Designing a minibinder against a Chloroflexota redoxin domain protein

The surface this binder covers is mostly loop. A stretch near the target's N-terminus offers hydrophobic side chains and exposed backbone, with arginines, a pair of aspartates and the C-terminal tail around it. The target is a redoxin domain-containing protein from Chloroflexota, and the binder is an 87-residue miniprotein that meets it with strands and their connecting loops. All structures and effects here come from computation, not experiment.

Target sequence: MELTPKLPLHKIVPLFTLPDKHGEPLNLAKQRGRNHLALLIFGPDIQPRAYLQELAASAEAWKQLPARGLVVVPDEDSAGALGSLPFSVLIDGAGRVRNQFLPAGAVAGVFALDRYGDLYHQWLVSNAAALPSATEIDGWLQAISMQCSI

Starting binder: MIELIKYSKSKDHEVKKLKIKVLDNDTGKEKEVILILEIFVKENGIILDSIQVYDPEEDFYINIDDEEGLAEYNKEDLEKGVKIILQ

Each mutant is built on, and compared with, the current lead, which at first is the starting design.

The first mutant combines F60Y and N63G. The binder's F60 lies against the target's R96 and Q100, while N63 hydrogen bonds to the backbone of target I12. With these substitutions, the binder is predicted to grip the target far worse. No reliable bound arrangement emerges. Glycine removes a hydrogen-bonding side chain and may loosen the strand, but either change could be responsible.

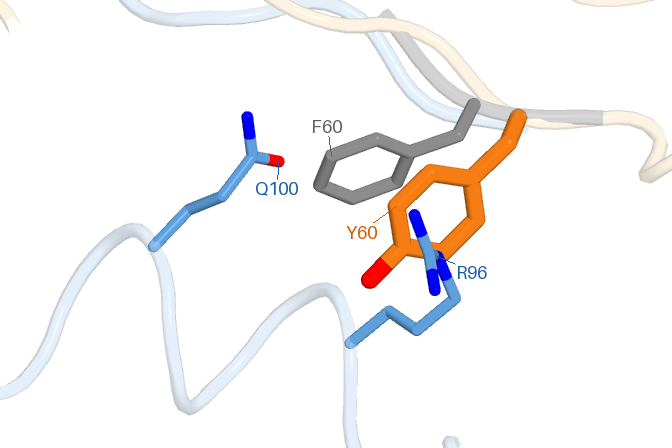
F60Y overlaid on the earlier design's pose, with the old side chain in gray, the new one in orange and target residues R96 and Q100 in blue. Here and below, any dashes link polar atoms that lie close in one sampled model; the text goes by what most predictions agree on, which may be fewer bonds.

F40M changes a binder strand residue that nestles against the target's I12, R32 and Y116. The computed effect on binding is a large reduction, and the binder cannot be placed with confidence. Methionine is hydrophobic too, so the site probably needs something more specific, such as a broad, rigid ring.

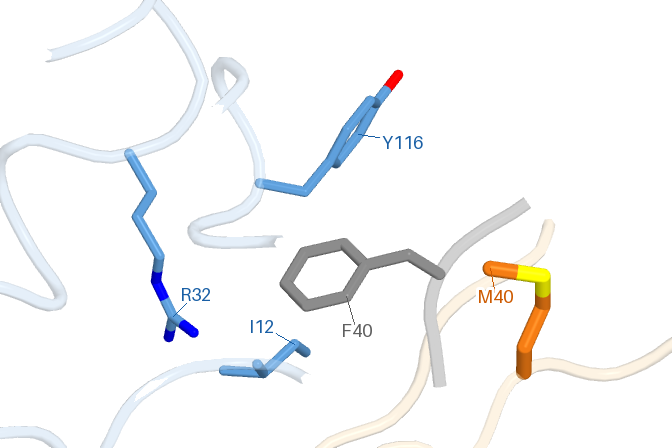
F40M overlaid on the earlier design's pose, with target I12, R32 and Y116.

Next come I46E and D49E, at binder strand positions that make no persistent contact with the target. With both, the binder likely ranks above the current lead. The contacts do not explain why: E46 sits near the like charge of target D118, E49 still has no steady partner, and the binder's N44 loses its hydrogen bond to the backbone of target Q147. Both substitutions are carried forward.

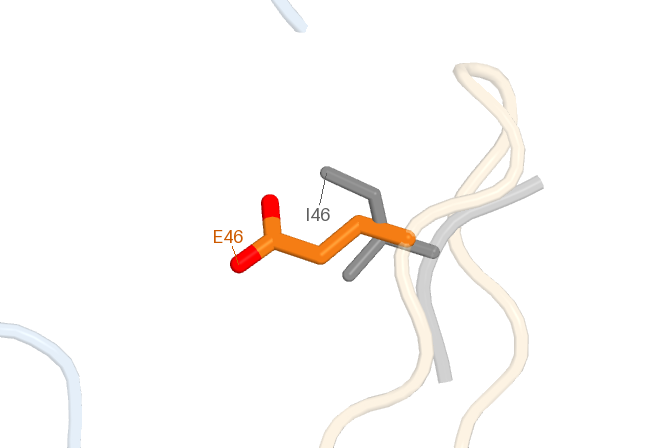
I46E, with no target residue near enough to be drawn.

F40T returns to the binder's ring among target I12, R32 and Y116. This variant's predicted binding is far weaker than the current lead's. Threonine reaches only Y116, and the binder's Q52 comes away from target P14. A short side chain apparently cannot span the site.

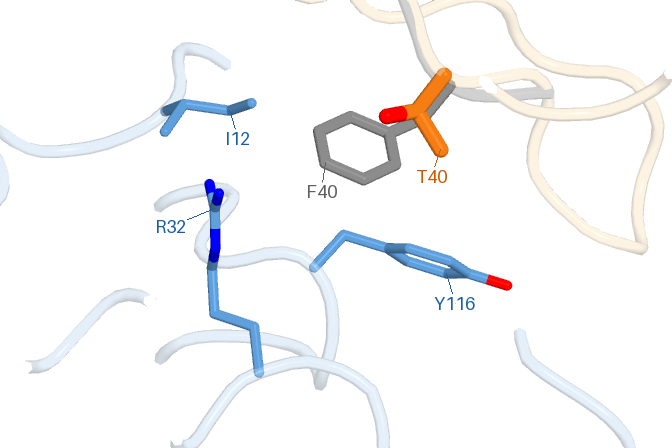
F40T with target I12, R32 and Y116.

E43Q and Y61R are tried together. The binder's E43 forms a salt bridge with target R115, and Y61 rests on target L15 and F16 while its backbone hydrogen bonds to Q100. This mutant's modelled engagement with the target fades sharply. Q43 trades the salt bridge for a backbone hydrogen bond to Y116, and R61 retains only L15. The binder's Q52 also lets go of the L15 backbone. Arginine seems a poor cover for a hydrophobic patch, though its effect is not isolated.

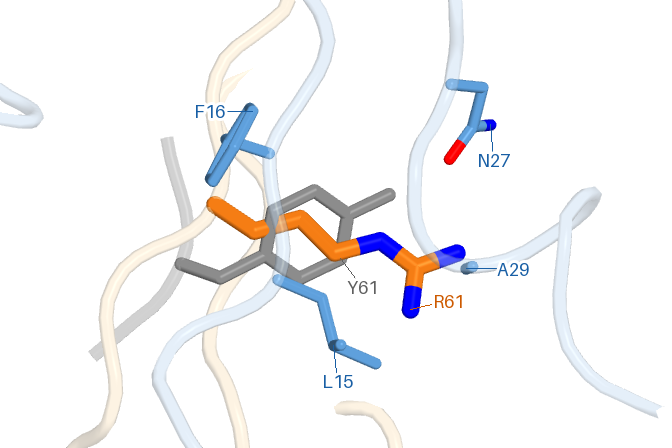
Y61R with target L15, F16, N27 and A29.

L48K alters a binder leucine that leans on the target's I12 and D118. It is a predicted gain for binding. Lysine keeps that packing, forms a salt bridge with D118 and hydrogen bonds to the backbone of target H10. It probably suits this boundary between greasy and acidic surface because its carbon chain can stand in for leucine while its tip finds polar partners. K48 joins the current lead.

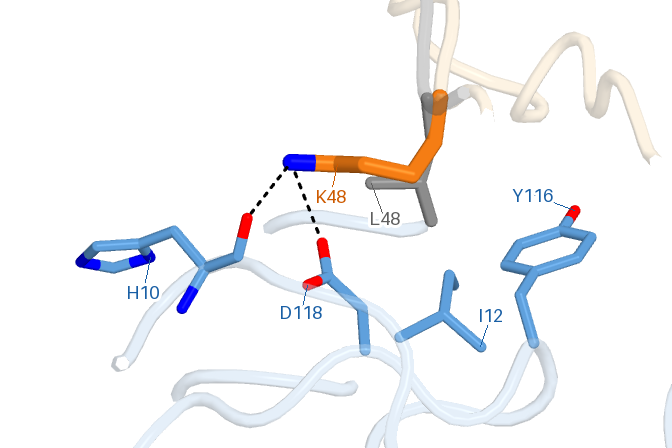
L48K with target H10, I12, Y116 and D118.

F40H and Y61H put histidine in place of the binder rings that cover target I12, R32 and Y116 on one side and L15 and F16 on the other. With this pair, the binder is expected to hold the target far less well. H40 touches only Y116, and H61 keeps L15 and the backbone bond to Q100 but loses F16. Smaller, more polar rings seem inadequate at one or both sites.

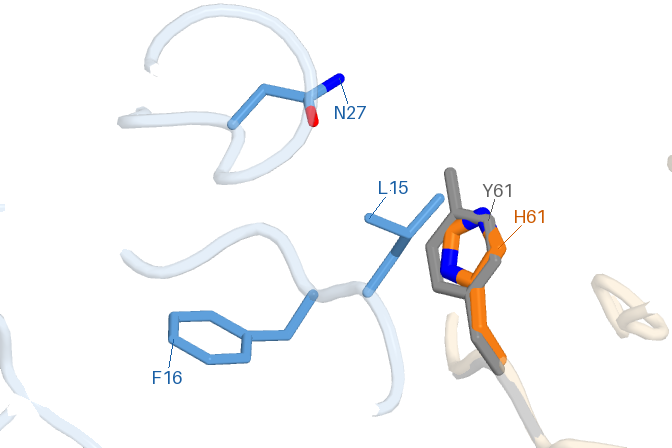
Y61H with target L15, F16 and N27.

The next mutant pairs N44Y with Y61L. In the current lead, the binder's N44 again hydrogen bonds to the backbone of target Q147, and Y61 covers L15 and F16. The predicted effect is a steep drop in binding, with no dependable model of the complex. Tyrosine may crowd the target's tail, or leucine may be a poor substitute for the ring at 61.

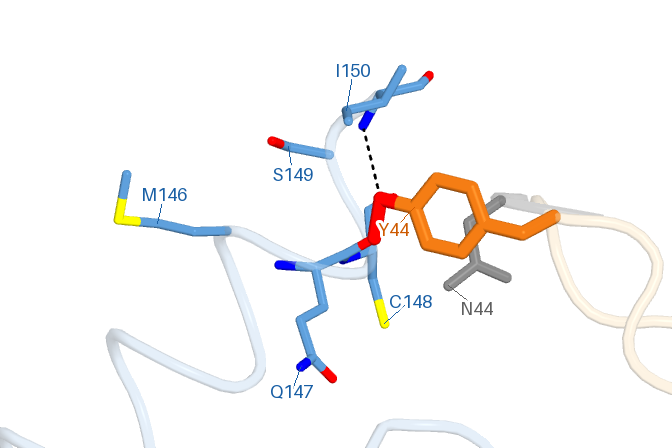
N44Y with target residues M146 through I150.

E38Q and Q52M change polar contacts. The binder's E38 makes a salt bridge with target R32, while Q52 hydrogen bonds to the backbone of target V13 and L15 and touches P14. This binder likely ranks far below the current lead. Q38 still hydrogen bonds to R32 but has no charge, and M52 lies on P14 and L15 without the backbone bonds. Packing apparently does not repay the polar losses, though their shares cannot be separated.

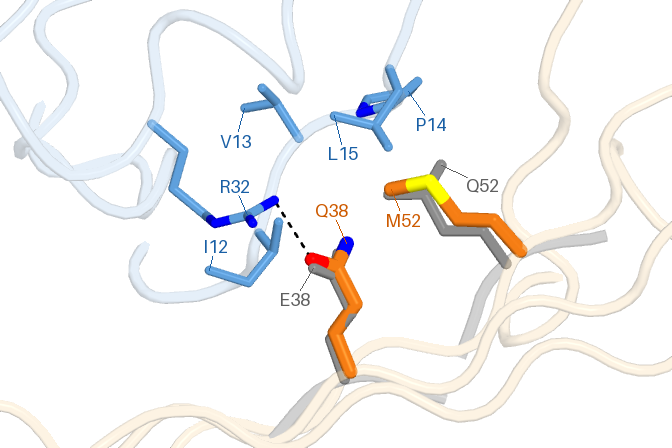
Q52M and E38Q with target I12, V13, P14, L15 and R32.

K42Y replaces a binder lysine that forms salt bridges with target D114 and D118 and lies along Y116 and D118. Binding for this variant is computed to be weaker than the current lead's. Tyrosine hydrogen bonds to D114 and touches both it and Y116, but the salt bridges are gone. The binder's K48 also leaves target I12, and E46 is no longer close to D118. The acidic patch most likely prefers a positive charge.

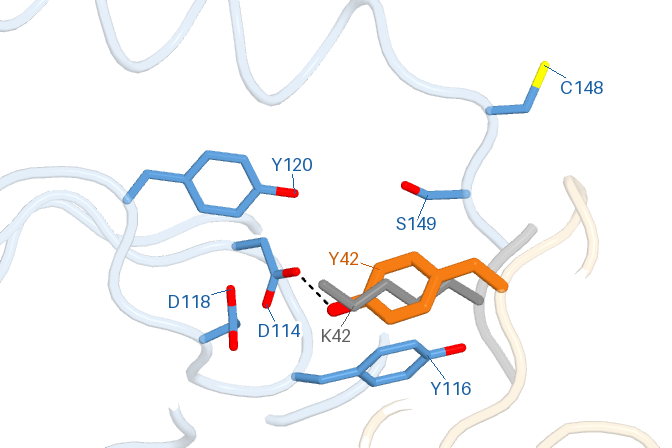
K42Y with target D114, Y116, D118 and Y120.

N44T and E46H change the binder's hydrogen bond to the backbone of target Q147 and its glutamate near target D118. Predicted engagement with the target fades. T44 only grazes Q147 and I150, and H46 has no lasting contact. Any relief from removing the like charge may be outweighed by losing the hydrogen bond, but neither substitution is tested alone.

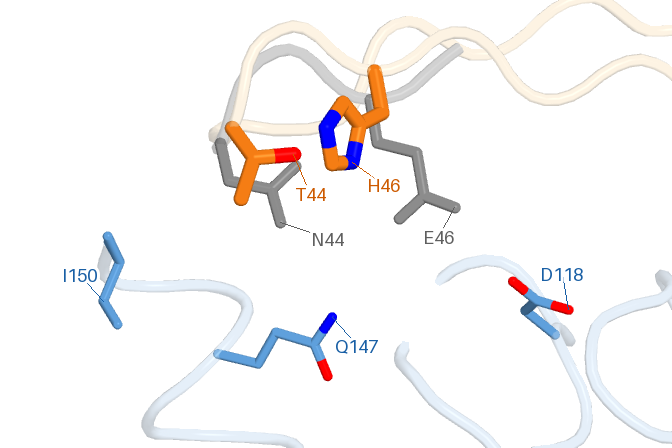
N44T and E46H with target D118, Q147 and I150.

E43P sits in a binder loop, where glutamate pairs with target R115 and touches C148. It is roughly binding-neutral in the prediction. Proline gives up those contacts and settles against target Y116, so the salt bridge seems dispensable, or at least replaceable by packing. The current lead keeps E43.

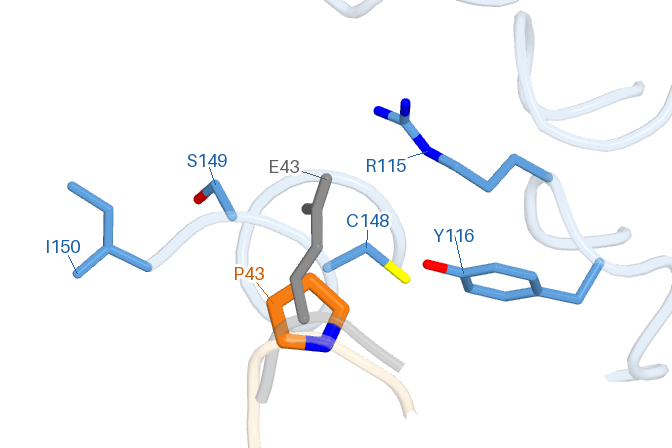
E43P with target R115, Y116 and C148.

E38D and F60L come as a pair. The binder's E38 is salt-bridged to target R32, and F60 now rests on target R96. With these substitutions, the binder is predicted to grip the target better. D38 preserves the salt bridge on a shorter side chain, and L60 lies against Q100 instead of R96. A less flexible acid or a neater hydrophobic fit could account for the gain, and both are carried forward.

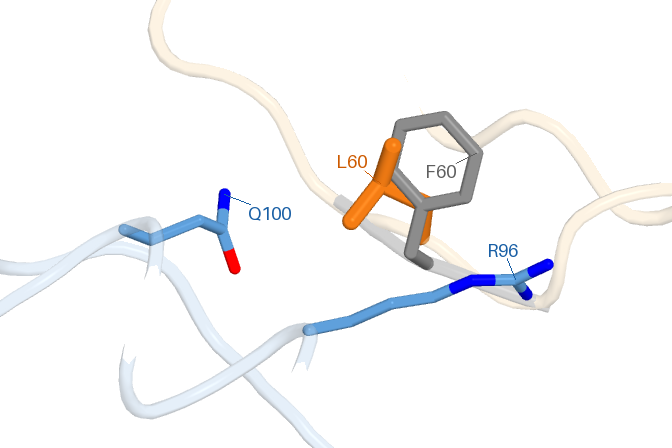
F60L with target R96 and Q100.

N63A removes the binder amide that hydrogen bonds to the backbone of target I12. The modelled effect on binding is a large reduction. Alanine touches target P14, the binder's Q52 picks up packing on L15, and the binder's D65 goes from a salt bridge with target K11 to simple contact. The backbone hydrogen bond probably holds this edge of the interface in position.

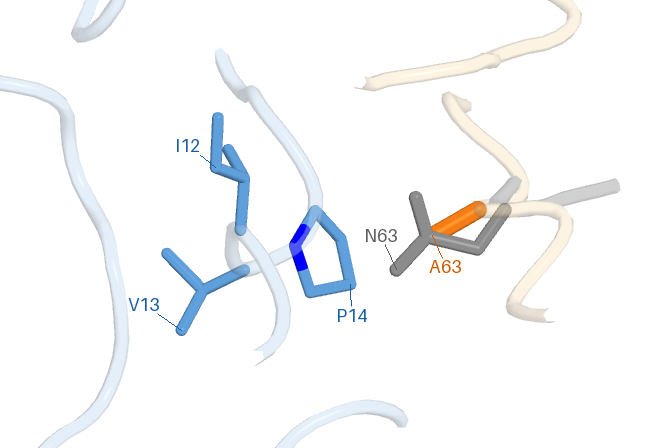
N63A with target I12, V13 and P14.

D38N and F40I alter binder residues that both meet target R32, the first through a salt bridge and the second while also covering I12 and Y116. This mutant likely ranks well behind the current lead, by a large margin. N38 hardly reaches R32, and I40 keeps only Y116. The binder's H13 now packs and hydrogen bonds with R32, but its Q52 loses target P14 and the L15 backbone. Losing the ring could be enough to explain this, although the missing charge may contribute.

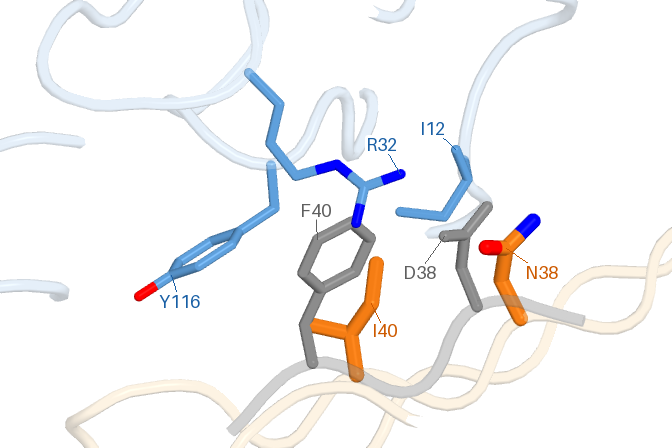
F40I and D38N with target I12, R32 and Y116.

E58Q neutralizes a binder loop residue that meets target R96 through a salt bridge and a backbone hydrogen bond. Its predicted binding is on par with the current lead's. The backbone bond survives and the salt bridge does not, suggesting that the charge adds little. E58 stays.

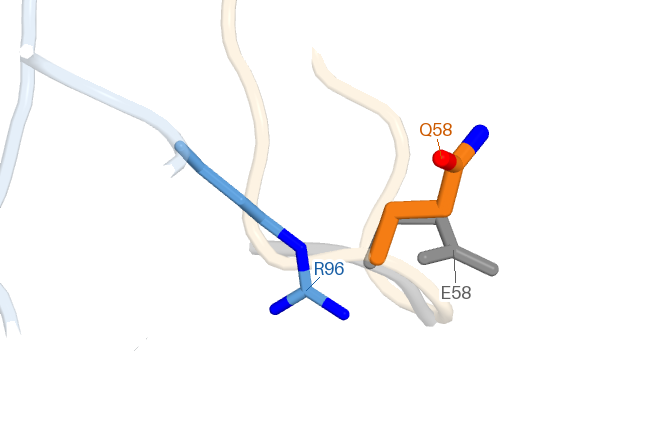
E58Q with target R96.

F40A and N63D change the binder's ring among target I12, R32 and Y116 and its hydrogen bond to the I12 backbone. Engagement with the target is expected to fall away steeply, and no trustworthy bound structure results. Alanine would leave the ring's space empty, and aspartate lacks asparagine's hydrogen bond donor. Either might suffice.

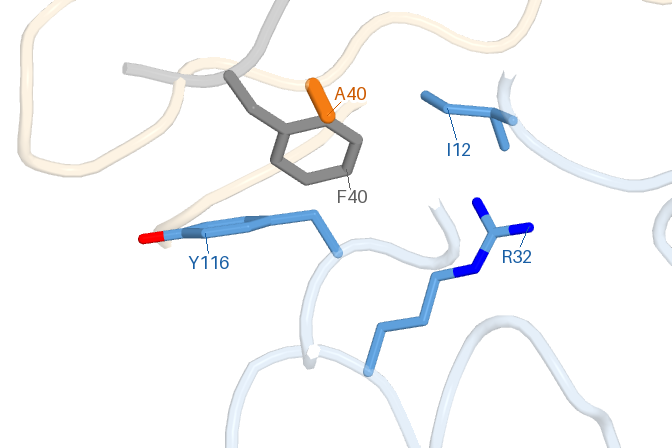
F40A with target I12, R32 and Y116.

E49D restores the starting residue at a binder position with no steady target contact. It is a large predicted loss for binding. D49 just brushes target I12, and the binder's Q52 gains packing on L15, neither of which explains the result. Glutamate generally suits strands better than aspartate, so the effect may lie in the binder's own structure. It also hints that D49E contributed to the earlier gain alongside I46E.

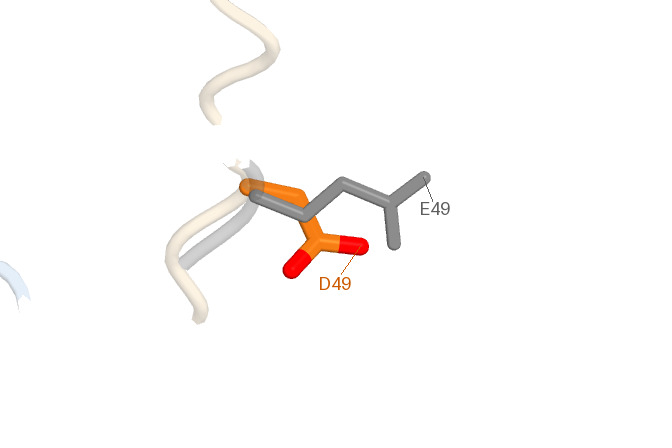
E49D, with no target residue near enough to be drawn.

The best design overall carries E38D, I46E, L48K, D49E and F60L. It is predicted to bind far better than the starting design, with a confidently modelled interface.

Final binder: MIELIKYSKSKDHEVKKLKIKVLDNDTGKEKEVILILDIFVKENGEIKESIQVYDPEEDLYINIDDEEGLAEYNKEDLEKGVKIILQ

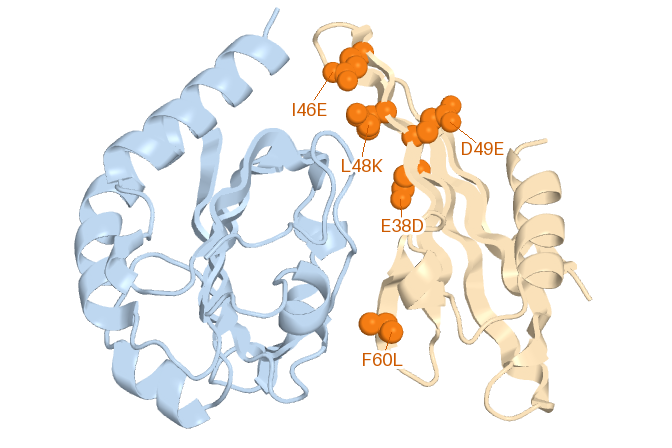
The whole final complex, with the target in pale blue, the binder in pale orange and side chains that differ from the start as orange spheres.

Against this target, the predictions favor phenylalanine at binder position 40, spanning target I12, R32 and Y116, and lysines at 42 and 48, facing the acidic patch of target D114 and D118. They favor asparagine at 63 to hydrogen bond with the exposed backbone of the target's N-terminal loop, and glutamate at 49 even though it makes no steady contact. Evidence from paired substitutions, which is less certain, supports the binder's Q52 and N44 as further backbone partners, Y61 over target L15 and F16, an acid at 38 for target R32, and leucine at 60. The binder's charges at 43 and 58 appear more negotiable. The changes to avoid are replacing the rings at 40 and 61 with smaller or non-aromatic side chains, removing the positive charge at 42, shortening the acid at 49, and trading hydrogen bonds to the target's backbone for hydrophobic contact.